# Engineering an antibody Fv against SdhE

The target was the FAD assembly factor SdhE from Escherichia coli: MDINNKARIHWACRRGMRELDISIMPFFEHEYDSLSDDEKRIFIRLLECDDPDLFNWLMNHGKPADAELEMMVRLIQTRNRERGPVAI

The starting Fv, with its heavy (HC) and light (LC) chains each numbered sequentially, was: VH: QVQLVQSGAEVKKPGASVKVSCKASGYTSTKLFINWVRQAPRQGLEWMGMIKPNSGNARYAQKFKDRVTMTRDTSTSTVYMELSSLRSEDTAVYYCARNDEYGGEGGGLAYWGQGTLVTVSS VL: DIVMTQTPLSLSVTPGQPASISCRSSESLLVLDEFSYLYWYLHKPGQPPQLLIYLASNRASGVPDRFSGSGSGTDFTLKISRVEAEDVGVYYCMQSLKLPDTFGGGTKVEIK

Predicted structure:
């Protein structure tokens, strides 16, 4: 997936699970442009993971075996916590 | 390449339930939503909900939330929409439709089943 | 829910003449100041709906270039530069920014 195709990536952030949609979508909307190209590729790889895995990782129920995916989960959690609630 | 084949027409009485199937074929990702859209006679199109086949995650329009259930059977590449407590106004053609592949058509409903007529009559 | 309003409700067109259909959304569909989650479909009798335009202005695969979409935010237009007999049907706009996905009321296009 092209890291510059933000429409496709934004659509891919729609998981159909409310807990994921309020975490992943705001991160993409507010933080994606500030990521390095390598971080953007890792984020896109994370979006290819299954919803149950993403939910568990973001809720601190386990972690990815892949170190890059683990870093991205932590980055999402950190940026979301620092940004706080946003009106959508 | 992608085909969505739906189950056949059904006639139901008020108060009954109907379960419509939609089988996907072709090399399609089970990570893409299958949507359900209906059209009553002389009415417009109405989105009912969607399900992601690989996880079973589903989202429903509020209007149908208490009466619709969407499920899947991953072994047969089939999703189901079950609508309960049927009324005459539920008479419609029910379509399954898949959002496009990643980046192909920007989240549009590019692939549609042939439609399933459900008639609810007393 | 986002309300989609189409005008006109019906359109009777001489073959070879242009047609224009308007769609207005109750909320802006613009994302990241870059793209709008607005889609156009054609529903011909006896067939499932067909995607014509995605993201307001992009033609779907296999759609003739006489179809074009334009607009951003809340105001959108579908144009057919020269209407042909095969273009008869009901045209719908749809938004997919917020669930539920919602359709406009439809515009019936006929040949006169």
């Amino acid at each position: 997936m092209d890291i510059n195709n933000k429409a496709r990536i934004h659509w891919a952030c729609r998981r159909g699970m409310r807990e994921l949609d309020i975490s992943i979508m705001p991160f993409f909307e507010h933080e994606y442009d500030s990521l390095s190209d390598d971080e953007k590729r890792i984020f896109i790889r994370l979006l290819e993971c299954d919803d149950p895995d993403l939910f568990n990782w973001l809720m601190n129920h386990g972690k990815p075996a892949d170190a890059e995916l683990e870093m991205m989960v932590r980055l999402i959690q950190t940026r979301n916590r620092e940004r706080g609630p946003v009106a959508i | 390449q992608v085909q969505l084949v739906q189950s056949g027409a059904e006639v139901k009485k008020p108060g009954a339930s109907v379960k419509v199937s939609c089988k996907a074929s072709g090399y399609t990702s089970t990570k893409l939503f299958i949507n359900w859209v209906r059209q009553a006679p002389r009415q417009g199109l109405e989105w009912m909900g969607m399900i992601k086949p690989n996880s079973g995650n589903a989202r429903y329009a509020q209007k149908f939330k208490d009466r619709v259930t969407m499920t899947r059977d991953t072994s047969t590449s089939t999703v189901y929409m079950e609508l309960s407590s049927l009324r005459s106004e539920d008479t419609a053609v029910y379509y399954c439709a898949r959002n496009d592949e990643y980046g192909g058509e920007g989240g549009g409903l590019a692939y549609w089943g042939q439609g399933t007529l459900v008639t609810v009559s007393s | 829910d986002i309300v989609m309003t189409q005008t006109p409700l019906s359109l009777s067109v001489t073959p070879g003449q242009p047609a224009s259909i308007s769609c207005r959304s109750s909320e802006s569909l613009l994302v990241l100041d870059e793209f709008s989650y607005l889609y156009w479909y054609l529903h011909k009798p006896g067939q499932p709906p067909q995607l014509l335009i995605y993201l307001a202005s992009n033609r779907a695969s296999g759609v003739p270039d006489r179809f074009s979409g334009s607009g951003s935010g809340t105001d959108f237009t579908l144009k057919i530069s020269r209407v042909e007999a095969e273009d008869v049907g009901v045209y719908y706009c749809m938004q997919s920014l917020k669930l539920p996905d919602t359709f406009g009321g439809g515009t019936k296009v006929e040949i006169k």

All structures and outcomes here reflect how a predictive model saw the interface, and none was measured at the bench.

## The loops around SdhE H10 and W11

The first candidate paired HC G106A with LC E34Q, and predicted affinity rose. The added methyl group rested against target W11, which glycine had only grazed, while LC Q34 gave up the salt bridge and packing with target K6. Better cover for the tryptophan may have outweighed that loss, though neither swap was tested alone. This design became the incumbent, the best so far and the base for further swaps.

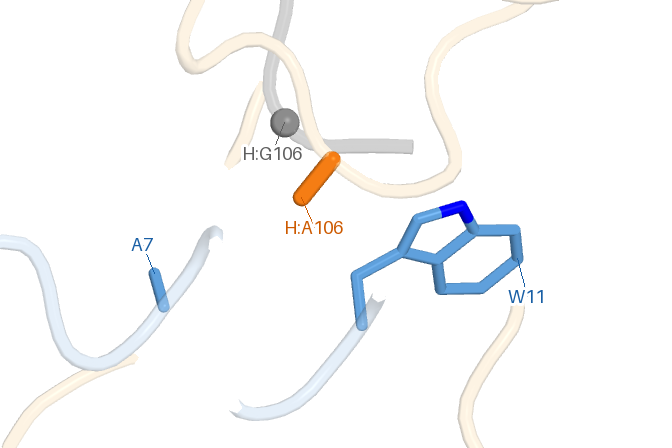
HC G106A is shown beside target A7 and W11, with the old side chain gray, the new one orange and target residues blue. Only one of the repeated predictions is pictured each time, with dashes for its possible hydrogen bonds; the description keeps to bonds found in a majority of the models.

With HC G107V and LC V31Q, predicted affinity fell sharply. HC G107 had lain at the edge of target W11, and LC V31 had packed against target H10. The candidate could not be placed reliably, so its contacts were unknown. Valine may have restricted a flexible loop, or glutamine may have spoiled a nonpolar contact. Both swaps were dropped.

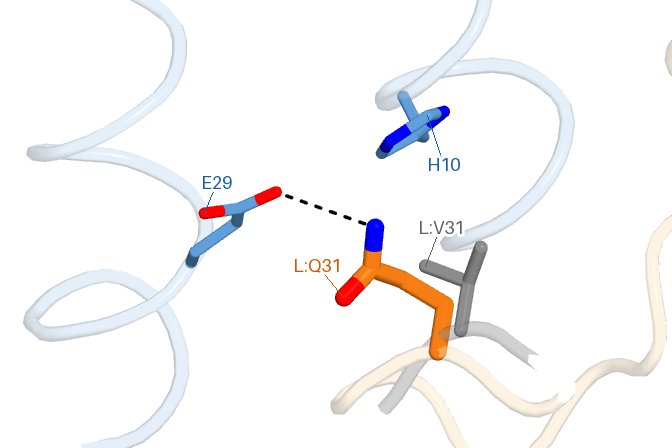
LC V31Q is shown with target H10 and E29.

Combining HC K31N, HC A106F, HC G107Y and LC L99W brought a large fall in predicted affinity. HC K31 had formed a salt bridge with target D50 and a hydrogen bond to the backbone of target E48. The other swaps put bulky rings where smaller residues had met target W11 and R14. Crowding and the lost charge were plausible causes, but no trustworthy binding arrangement emerged to check them against. The incumbent stood.

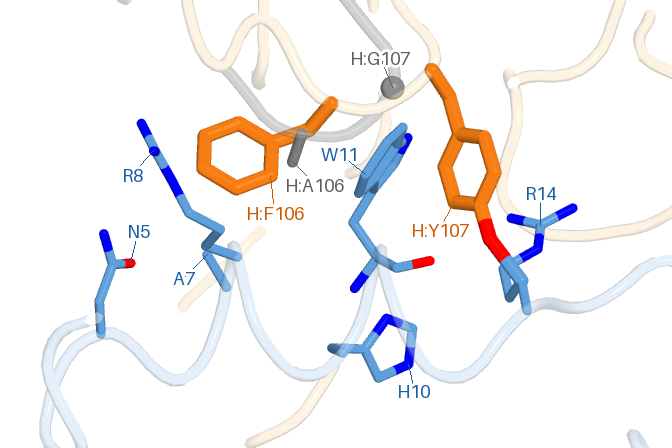
HC A106F and HC G107Y are shown with target N5, A7, R8, H10, W11 and R14.

## The CDR3 loops and SdhE K6, R8 and W11

HC E101D and LC Q34E left predicted affinity about level. The restored LC glutamate regained its salt bridge with target K6. HC D101 lost a backbone hydrogen bond to target R8, but neighboring HC Y102 gained one. Elsewhere, packing against target W11, R15 and F28 was reduced. Gains and losses seemed to cancel, and neither swap was kept.

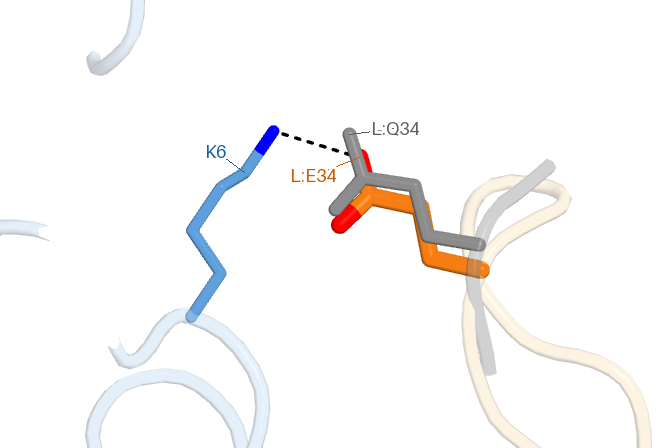
LC Q34E is shown beside target K6.

The next candidate carried HC N57G, HC Y102P, HC G103D and LC Q34E, and predicted affinity hardly moved. HC D103 lay against target R8 and made a backbone hydrogen bond to it, and the salt bridge with target K6 returned. However, HC E101 lost its bond to target R8, HC A106 no longer packed against target W11, and HC G57 lacked the asparagine's faint contacts. The incumbent was retained.

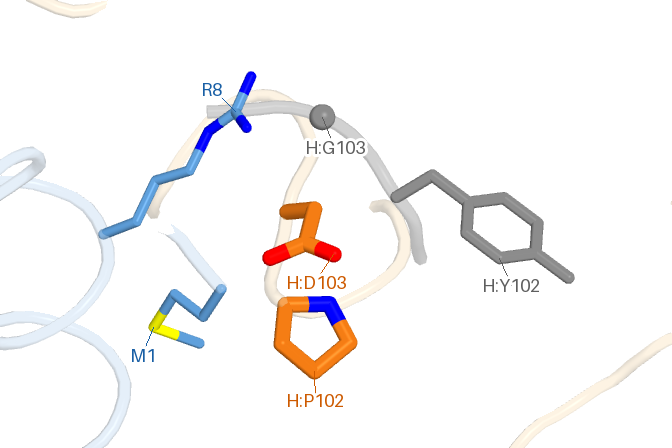
HC G103D and HC Y102P are shown with target M1 and R8.

When HC N99D, HC A106G, LC Q34E and LC D101F were made together, predicted affinity rose. LC D101 had made no lasting contact, whereas the phenylalanine settled against target W11. HC D99 and HC G106 only brushed that tryptophan, and LC E34 paired with target K6 again, although near the like charge of target D33.

This new incumbent reversed both earlier accepted swaps, so it differed from the start only by HC N99D and LC D101F. An aromatic partner for the broad indole ring was the likelier source of the gain, but the two swaps were not separated.

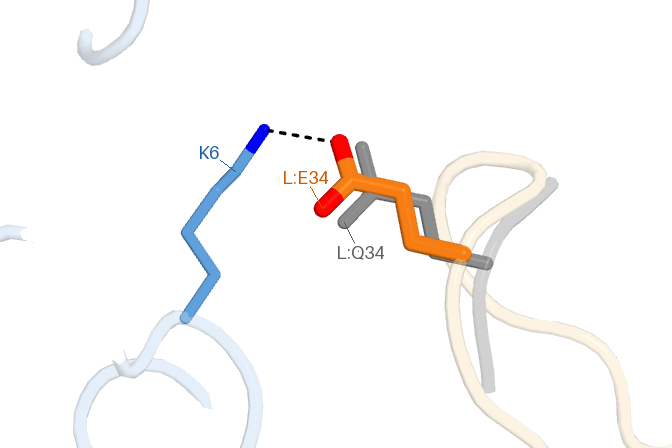
LC Q34E is shown with target K6.

## The rim of the interface and LC CDR1

After HC A110L and LC D33E, predicted affinity was essentially unchanged. Neither position engaged SdhE consistently before or after. Contacts appeared elsewhere, including a hydrogen bond from HC N57 to the backbone of target R15, but brought no clear benefit, and the swaps were set aside.

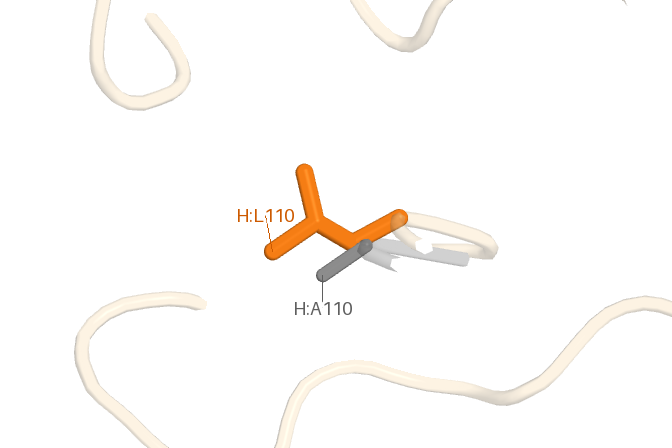
HC A110L is shown, with no target residue near enough to draw.

HC P53L, HC A58T and HC E101D together held predicted affinity steady. HC L53 stayed out of contact, HC T58 just reached target G16, and HC D101 skimmed target R8 as the glutamate had. Such marginal contacts probably offered little to gain or lose, and the incumbent remained.

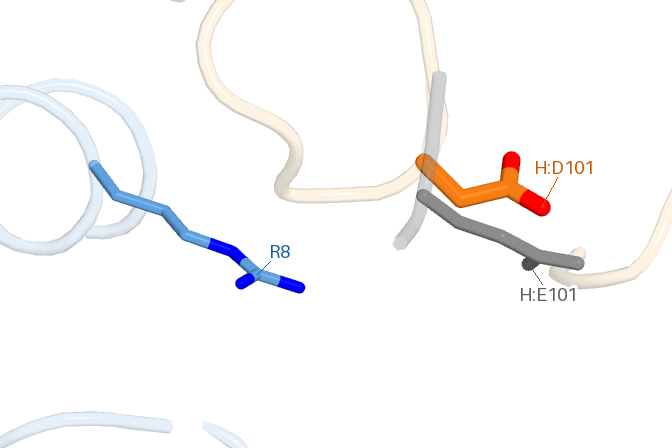
HC E101D is shown beside target R8.

For HC I34M, HC A58T and LC Y37N, predicted affinity fell. LC Y37 had packed against target H10 and W11 while hydrogen bonding to the histidine and to the tryptophan's backbone. The much shorter asparagine scarcely reached the histidine. That loss may have mattered, but HC K31 also lost its bond to target E48, and HC M34, though out of contact, could have shifted its loop. The candidate was discarded.

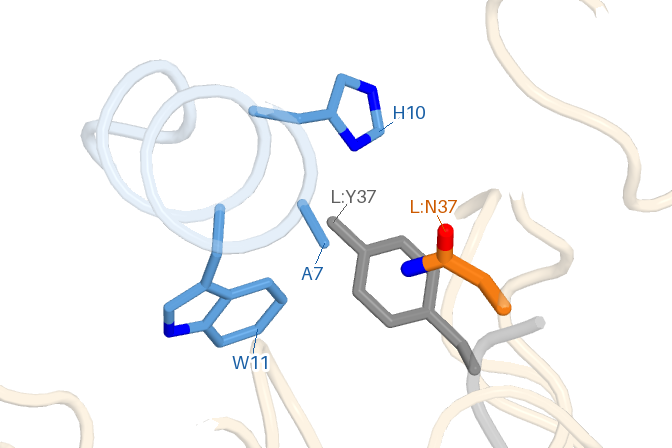
LC Y37N is shown with target A7, H10 and W11.

A candidate bearing HC D99L, LC L32F, LC Y37M and LC L97W showed a fall in predicted affinity. HC L99 packed against target W11, LC F32 extended its reach to target K6 and D33, and LC W97 met target H10 and E29. Yet LC M37 lacked the tyrosine's hydrogen bonds, and both LC V31 and LC F35 lost their packing with target H10. The added bulk may have displaced a better fit, and the incumbent stayed.

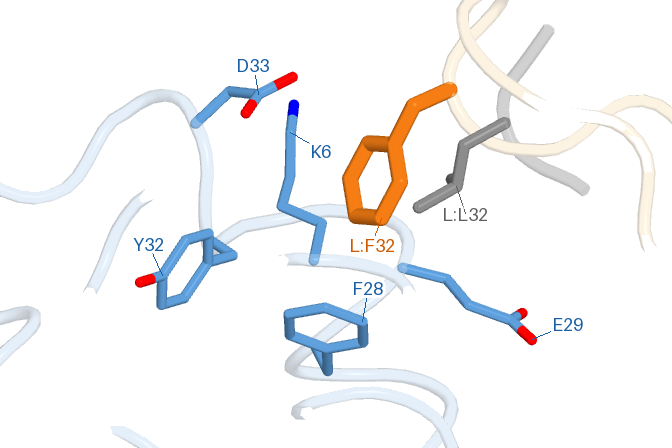
LC L32F is shown among target K6, F28, E29, Y32 and D33.

## The acidic patch and first helix of SdhE

With HC L32S, HC N54D and HC Y102E, predicted affinity rose. HC E102 made a backbone hydrogen bond to target R8, which the tyrosine had only grazed, and its negative charge may have suited that basic neighbor. HC position 32 remained out of contact. HC D54 sat near target D50 and D51, an ordinarily repulsive arrangement, so the contacts explained the gain only in part. All three swaps were carried forward.

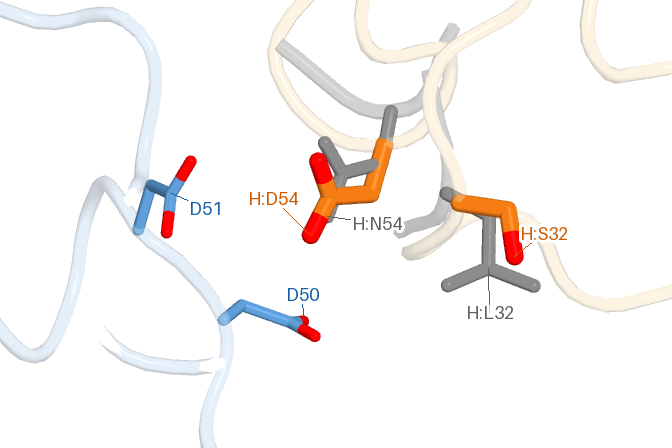
HC N54D and HC L32S are shown with target D50 and D51.

LC F35G and LC Y37M made little difference to predicted affinity. Glycine surrendered the phenylalanine's packing against target K6, A7 and H10. Methionine lost the tyrosine's hydrogen bonds but lay against target A7 and W11. Meanwhile HC F33 gained contact with target W11, HC M50 with target R14 and HC N57 with target D51, perhaps compensating for the missing rings. The swaps were not adopted.

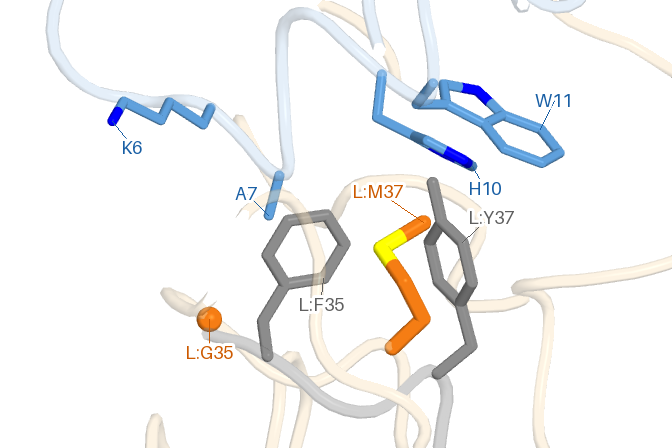
LC Y37M and LC F35G are shown with target K6, A7, H10 and W11.

Pairing HC E101D with HC A110L left predicted affinity much as it was. The backbone hydrogen bond to target R8 survived the shorter side chain, and HC L110 found no partner on SdhE. As in earlier candidates, both swaps appeared to be tolerated without helping, and the incumbent held.

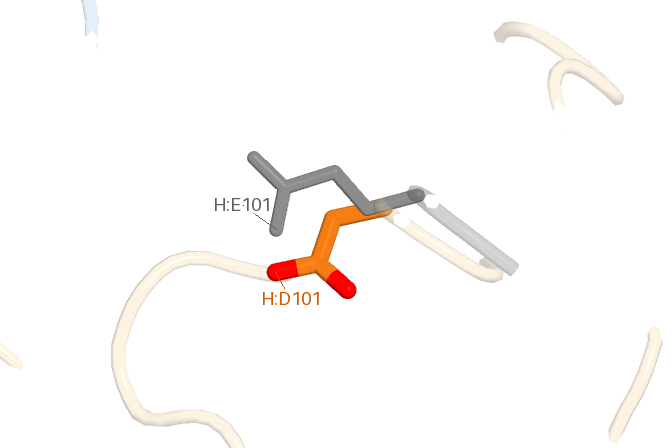
HC E101D is shown, with no target residue close enough to be included.

HC E105L and LC Y37N came next, and predicted affinity rose. HC position 105 had no stable contact with either side chain, and LC N37 again gave up the tyrosine's packing and hydrogen bonds, so local contacts did not explain the result. Farther away, HC F33 gained packing with target W11, HC M50 met target R14, and HC N57 bonded to the backbone of target R15. Salt bridges to target D50 and D51 disappeared, as did the close approach of HC D54 to target D50.

The Fv may have settled differently on SdhE. Because LC Y37N had also been part of a fall, its effect probably depended on the accompanying residues or was outweighed by theirs. This candidate became the incumbent.

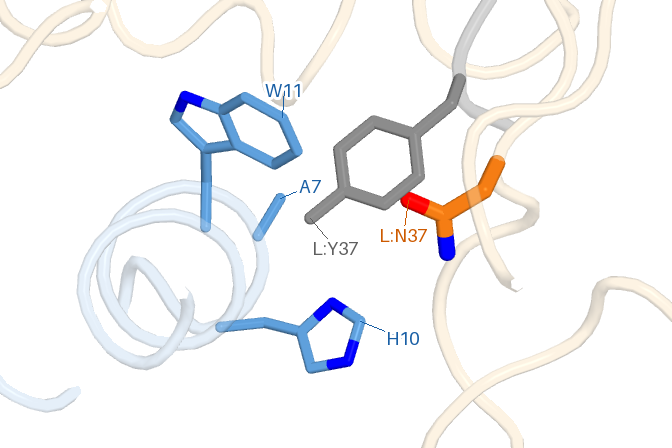
LC Y37N is shown beside target A7, H10 and W11.

## The SdhE surface from R14 to D21

With HC R59E, LC L55I, LC S96D and LC F101L, predicted affinity fell steeply. HC R59 had formed a salt bridge with target D21, and glutamate set a like charge there instead. LC L101 lost the phenylalanine's packing against target W11 and R14. LC I55 kept contact with target A7, while LC D96 pressed a charged group against target W11. Charge reversal and the missing ring were both likely contributors, though neither was isolated. None of these swaps was kept.

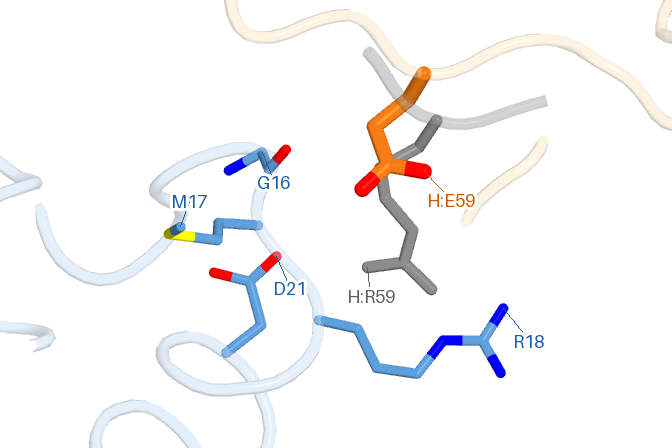
HC R59E is shown with target G16, M17, R18 and D21.

## The interface as a whole

The best design carried HC L32S, HC N54D, HC N99D, HC Y102E, HC E105L, LC Y37N and LC D101F. Its predicted affinity was far above that of the start, and its interface was modelled with confidence.

Its sequence was: VH: QVQLVQSGAEVKKPGASVKVSCKASGYTSTKSFINWVRQAPRQGLEWMGMIKPDSGNARYAQKFKDRVTMTRDTSTSTVYMELSSLRSEDTAVYYCARDDEEGGLGGGLAYWGQGTLVTVSS VL: DIVMTQTPLSLSVTPGQPASISCRSSESLLVLDEFSNLYWYLHKPGQPPQLLIYLASNRASGVPDRFSGSGSGTDFTLKISRVEAEDVGVYYCMQSLKLPFTFGGGTKVEIK

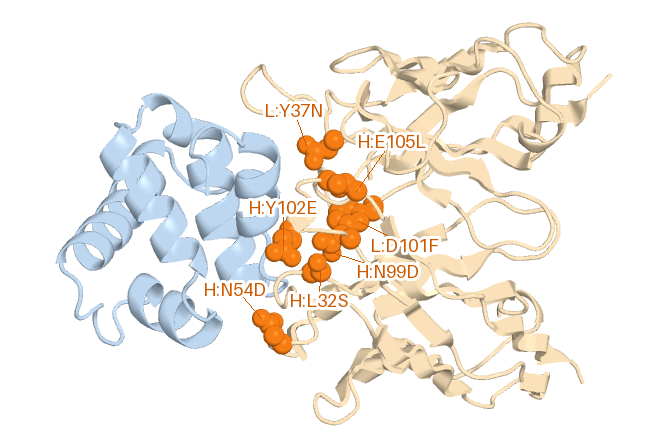
The whole final complex is shown with SdhE pale blue, the Fv pale orange and side chains that differ from the start as orange spheres.

The predictions favored a binder that enclosed target W11 and R14. Aromatic rings at HC F33 and LC F101 touched both, HC M50 and LC L99 added nonpolar packing against the arginine, and HC D99 hydrogen bonded to the tryptophan. Nearby, nonpolar LC V31, LC L32, LC F35 and LC L55 covered target K6, A7, H10 and F28, although the rings at LC positions 35 and 37 proved dispensable in some combinations.

Around this core, the favored design offered polar and charged partners: HC R59 for target D21, HC N57 for target D51 and the R15 backbone, and an acidic HC CDR3, including HC E101, for target R8. LC E34 paired with target K6, but that salt bridge appeared optional.

The predictions disfavored combinations that reversed the charge at HC position 59 while removing the LC F101 ring, put larger residues in place of HC G107, or added hydrophobic bulk at several sites around target H10 and W11. Since every candidate held multiple swaps, these cautions applied more firmly to the combinations than to any single residue.